# Mutating a nanobody against a Streptomyces DUF4232 protein

The starting design is a nanobody that sits with all three CDR loops against its target, a DUF4232 domain-containing protein from Streptomyces. All structures and effects on binding described here come from a prediction model, not from laboratory tests.

Target: MNYMVLEVNNHAGVDCNMPGFPRLRFDDAQAATPVYEDSKPQAVVTLAPGETAYAAIRTSSADGSGQNGYKATSLEVFLEGSDDSKSVELPGGSVYIDENAQVTYWQSDLSNALD

Starting design: QVQLVESGGGLVQAGGSLRLSCAASGNDFRILRGGWYRQTPGSQRELVATITFTEKNPAGNTNYVDSVKGRFTISGDNAKNTVYLQMSSLKPEDTAVYYCNLIVYERGILQINDYWGQGTQVTVSS

Numbering runs sequentially along each chain, without an antibody scheme. In CDR3, binder Leu110 and Ile112 pair backbone to backbone with target strand residues Val5 and Tyr3, while binder Tyr105 and Arg107 engage target Glu7. CDR1 and CDR2 meet the target's partly helical stretch from Asp109 to Asp115.

Each variant mutates the reference, the best binder so far.

## Lysine in place of Arg33, histidine of Leu110, glutamate of Gln111 and Asp114

Arg33 forms a salt bridge with target Asp115, and Asp114 hydrogen-bonds to target Met1. What happens when they change alongside two CDR3 neighbours?

Predicted binding is weaker. Glu111 rests against target Met1, but both polar links disappear, which may explain the drop.

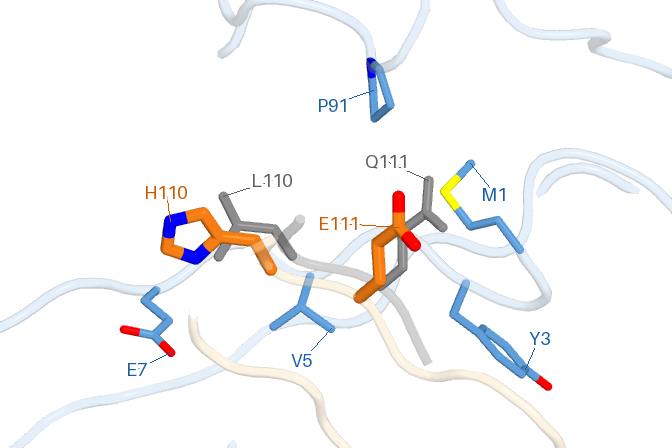
Binder His110 and Glu111 (orange) overlay the old side chains (gray) near target Met1, Val5 and Glu7 (blue). Each close-up shows one of several predicted models, with close polar atoms joined by dashes; the text goes by what most predictions agree on, which may be fewer bonds.

## Leucine in place of Phe53, glutamine of Glu55, histidine of Tyr105, serine of Ile112

Tyr105 and Ile112 both cover target Val5 and Leu110. How does this set fare?

It ranks far lower, with no reliable binding pose. Lost hydrophobic contact is a plausible cause.

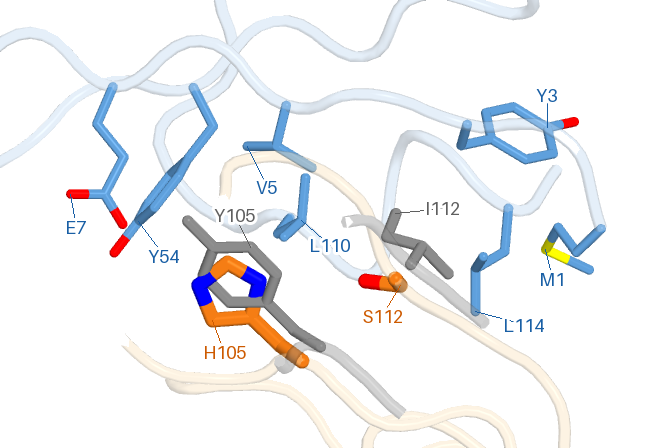
Binder Ser112 and His105 are laid onto the reference pose near target Tyr3, Val5 and Leu110.

## Arginine in place of Leu110

Binder Leu110 pairs with target Val5 and leans on target Glu7. What does a positive charge do here?

Predicted affinity is higher, and this becomes the reference. Arginine keeps both contacts and adds a salt bridge to Glu7, the likely source of the gain.

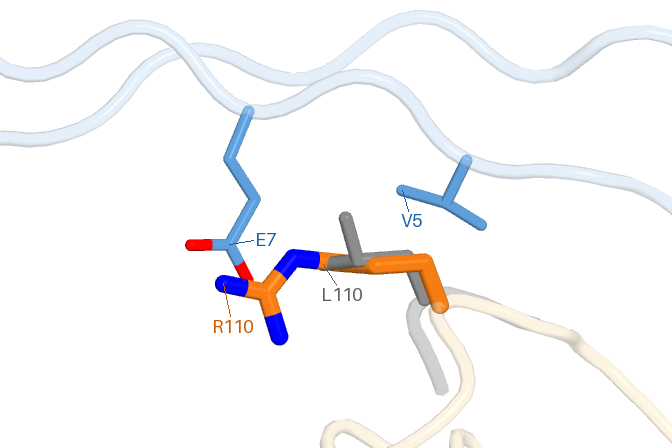
Binder Arg110 appears with target Val5 and Glu7.

## Asparagine in place of Leu32, histidine of Glu55, methionine of Tyr105, asparagine of Arg107

Leu32 lies against target Leu110 and Leu114, while Tyr105 and Arg107 hold target Glu7. What follows from these mutations?

Predicted binding is much weaker, and the placement is uncertain. Disturbing nonpolar packing and two Glu7 partners together may be responsible.

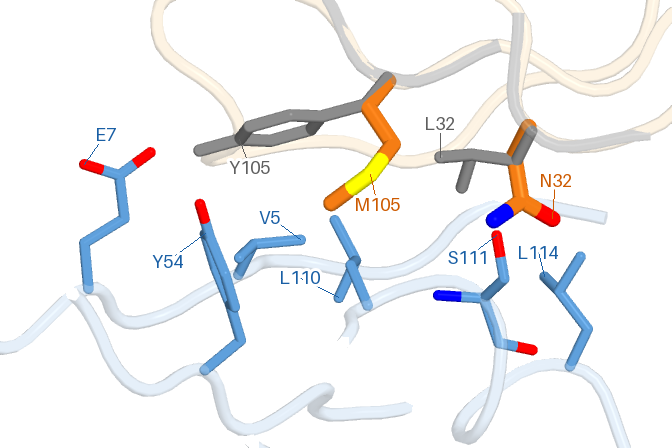
Binder Met105 and Asn32 are superimposed on the reference pose near target Glu7, Leu110 and Leu114.

## Glutamine in place of Leu32, lysine of Thr54, glutamate of Ile103, leucine of Ile109

Leu32 and Ile103 contact target Leu114, while the other two only graze the target. Does a more polar surface matter?

The variant ranks about the same and is not kept. Gln32 hydrogen-bonds to target Ser111 and Lys54 pairs with target Asp115, perhaps offsetting the loss of binder Arg33's salt bridge and of packing on Leu114.

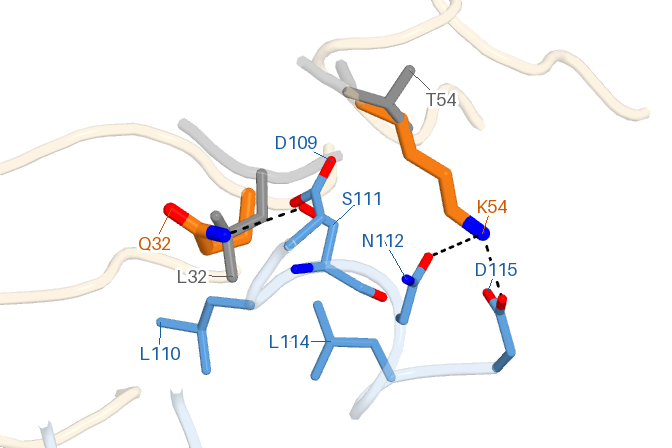
Binder Gln32 and Lys54 appear with target Ser111, Asn112 and Asp115.

## Phenylalanine in place of Tyr105, serine of Arg107 and Asp114, tyrosine of Ile112

Tyr105 and Arg107 bond to target Glu7, and Ile112 nestles among nonpolar target side chains. How does the complex respond?

The set is predicted to destabilize it greatly, leaving no dependable pose. Phenylalanine lacks the hydroxyl that suits Glu7, and Tyr112 may be too bulky.

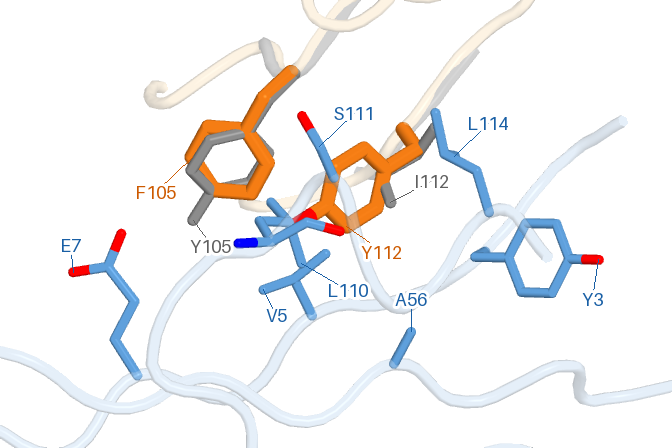
Binder Tyr112 and Phe105 are placed on the reference pose near target Tyr3, Val5 and Glu7.

## Glutamate in place of Gln111

Gln111 only brushes target Asn2, Tyr3, Val5 and Pro91. Does a charge here register?

Predicted affinity is lower. Glutamate makes similarly faint contacts, which do not explain the loss.

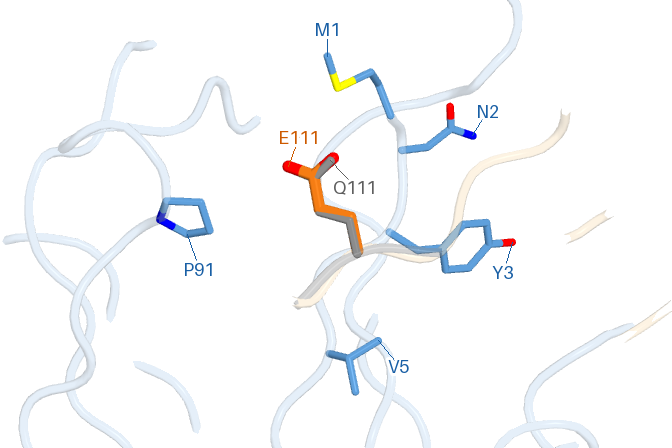
Binder Glu111 appears with target Tyr3, Val5 and Pro91.

## Lysine in place of Thr52

Thr52 scarcely reaches target Ser111. What comes of a longer side chain?

Predicted binding is essentially unchanged, so the reference stays. Lysine gains a hydrogen bond to target Asn112 and a salt bridge to target Asp115, possibly cancelled by binder Leu32 and Ile103 slipping off target Leu114.

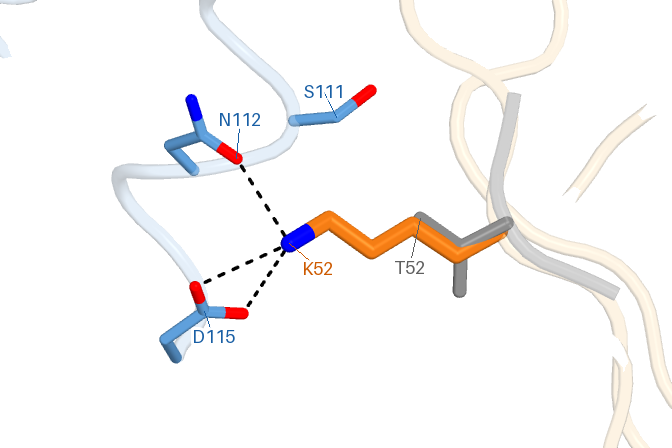
Binder Lys52 appears with target Ser111, Asn112 and Asp115.

## Lysine in place of Arg33 and Thr52, methionine of Phe53, serine of Ile103

Arg33 and Ile103 rest on target Leu114, and Arg33 also pairs with target Asp115. What if they change together with CDR2?

The variant ranks higher and becomes the reference. Lys33 and Lys52 hydrogen-bond to the backbones of target Asp115 and Leu114, respectively, while binder Arg30 newly engages target Asp109 and Ser111. This network probably suits the acidic chain end, though no single mutation can take the credit.

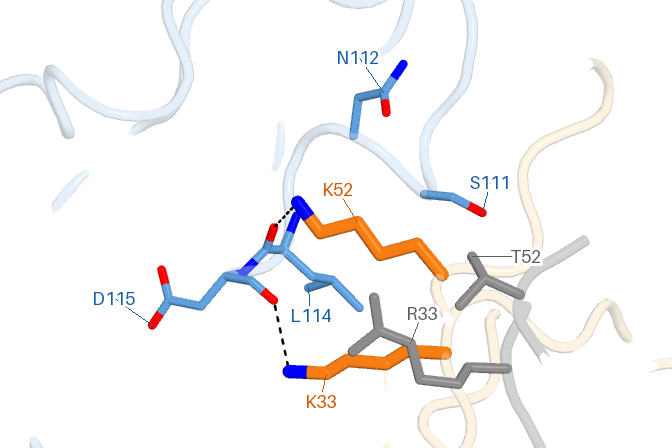
Binder Lys33 and Lys52 appear with target Leu114 and Asp115.

## Isoleucine in place of Met53, alanine of Ser103, leucine of Tyr105, valine of Asp114

Of these, Tyr105 reaches furthest across the target, touching its Val5, Glu7 and Leu110. How do aliphatic replacements do?

Predicted affinity is far lower. Leu105 still meets target Leu110 but loses Val5 and the Glu7 hydrogen bond. That likely outweighs Val114's new contact with target Asn2.

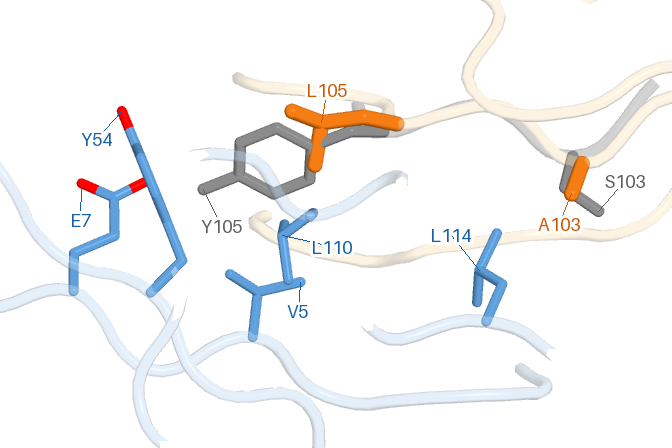
Binder Leu105 and Ala103 appear with target Val5, Glu7, Leu110 and Leu114.

## Isoleucine in place of Met53

Met53 hydrogen-bonds to target Ser111. What does this mutation do alone?

Predicted affinity holds about level, and methionine stays. The bond comes from the binder's backbone and survives, which may be why the swap matters little.

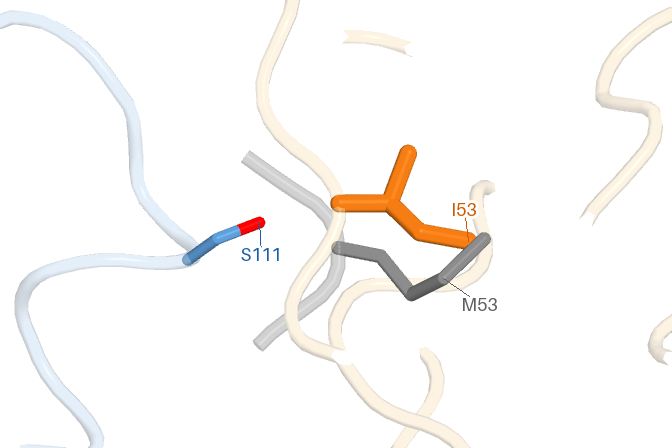
Binder Ile53 appears with target Ser111.

## Asparagine in place of Thr54, tryptophan of Tyr105, leucine of Arg110, threonine of Asn113

Thr54 contacts target Asp109, while Tyr105 and Arg110 share target Glu7. Where does this variant land?

It ranks much lower, and the model cannot place it confidently. Leucine cannot form the salt bridge, and tryptophan may fit poorly.

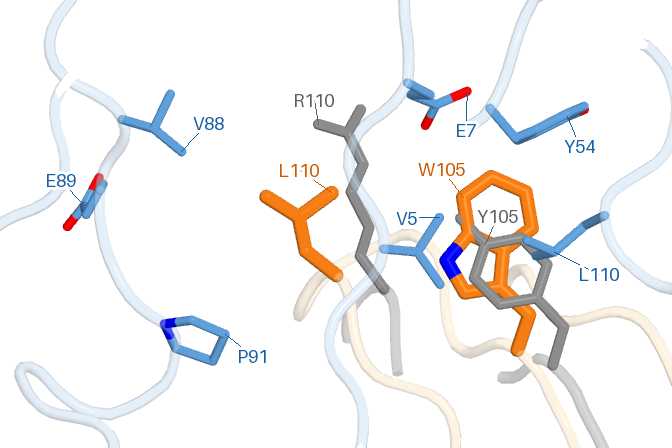
Binder Trp105 and Leu110 are laid onto the reference pose near target Val5 and Glu7.

## Glutamate in place of Gln111, in the current reference

Gln111 now lies against target Met1. What does glutamate do in this setting?

Predicted binding is about the same, and the mutation is not kept. The Met1 contact goes, so it seems dispensable. The contacts leave the difference from the earlier attempt unexplained.

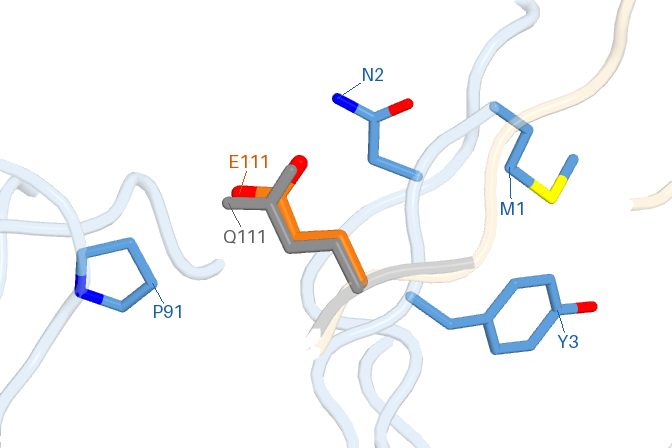
Binder Glu111 appears with target Met1, Tyr3 and Pro91.

## Glycine in place of Arg30, aspartate of Tyr105, phenylalanine of Ile112, arginine of Asp114

Arg30 pairs with target Asp109, and Tyr105 and Ile112 cover target Val5. What is the combined effect?

These mutations are predicted to destabilize the complex severely, and no trustworthy pose emerges. Glycine gives up a salt bridge, Asp105 may repel target Glu7, and Phe112 may crowd its site.

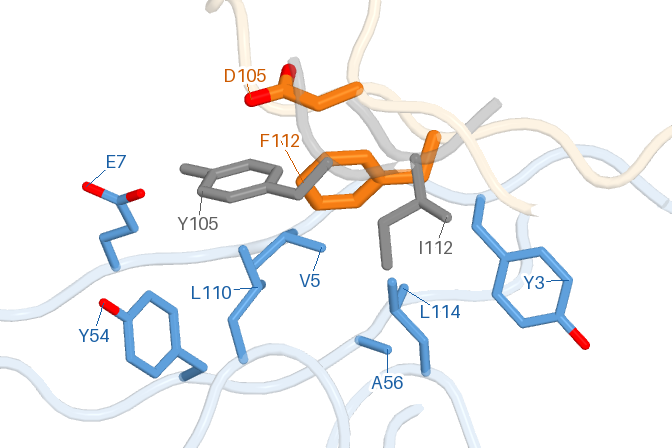
Binder Phe112 and Asp105 are superimposed on the reference pose near target Tyr3, Val5 and Glu7.

## Tyrosine in place of Ser103, lysine of Arg110, glutamate of Gln111 and Asp114

Ser103 hardly reaches target Leu114, while Arg110 has its salt bridge to target Glu7. How does this combination compare?

Predicted binding is stronger, and all four mutations carry forward. Tyr103 and binder Lys33 now press against Leu114, while Lys110 keeps its backbone pairing but loses the salt bridge. The added packing may outweigh that loss, although no variant isolates it.

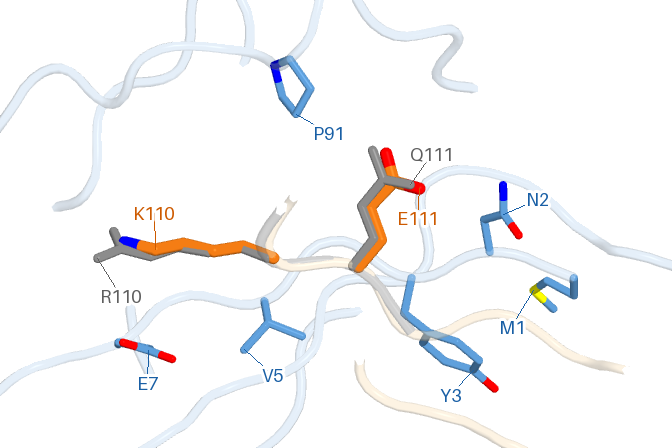
Binder Lys110 and Glu111 appear with target Tyr3, Val5 and Glu7.

## Histidine in place of Leu32

Leu32 sits against target Leu110, Ser111 and Leu114. What does a polar ring do here?

Predicted affinity is much lower. Histidine adds hydrogen bonds to Ser111 but leaves Leu114, and binder Arg30 loses its own bond to Ser111. The new bonds apparently cannot replace leucine's nonpolar fit.

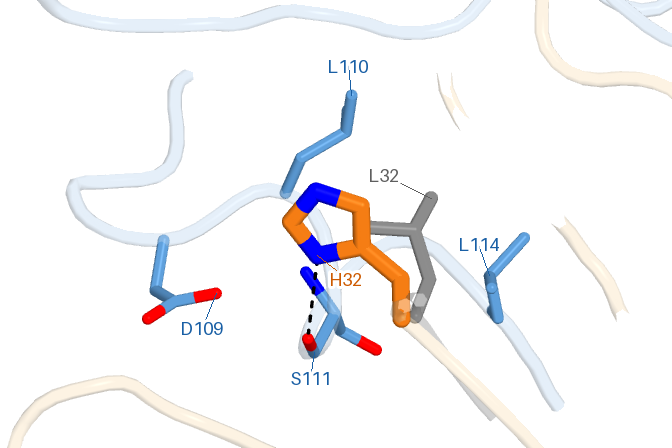
Binder His32 appears with target Leu110, Ser111 and Leu114.

## The final design

The best design is the variant that introduces Tyr103, Lys110, Glu111 and Glu114 on top of Lys33, Lys52 and Met53. It ranks far higher than the start.

Final design: QVQLVESGGGLVQAGGSLRLSCAASGNDFRILKGGWYRQTPGSQRELVATIKMTEKNPAGNTNYVDSVKGRFTISGDNAKNTVYLQMSSLKPEDTAVYYCNLYVYERGIKEINEYWGQGTQVTVSS

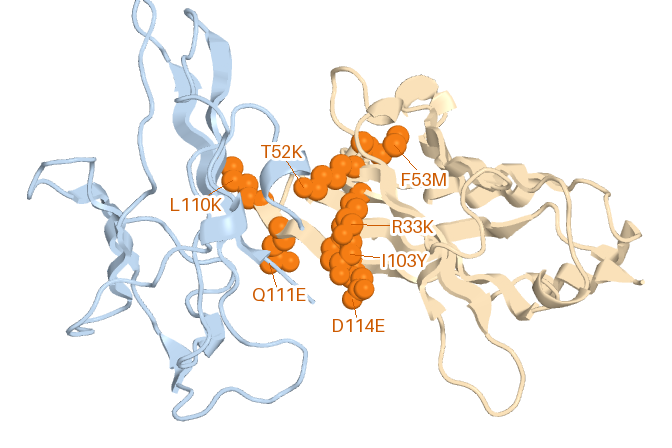
The final complex shows the target in pale blue and the binder in pale orange, with side chains that differ from the start as orange spheres.

## What does this target want from a binder?

The predictions favor backbone pairing from binder positions 110 and 112 to the target strand, with Tyr105 and Ile112 covering target Val5 and Leu110, and the tyrosine bonding to target Glu7. Every variant replacing Tyr105 or Ile112 ranks far lower, though always with other mutations present.

Around target Leu114, they favor leucine at binder position 32 and, tentatively, tyrosine at 103. Toward target Asp109 and the acidic chain end, they favor basic side chains at binder positions 30, 33 and 52. Binder position 53 works through its backbone and accepts methionine or isoleucine.

They argue against histidine at binder position 32, and against giving up packing merely to add polar bonds.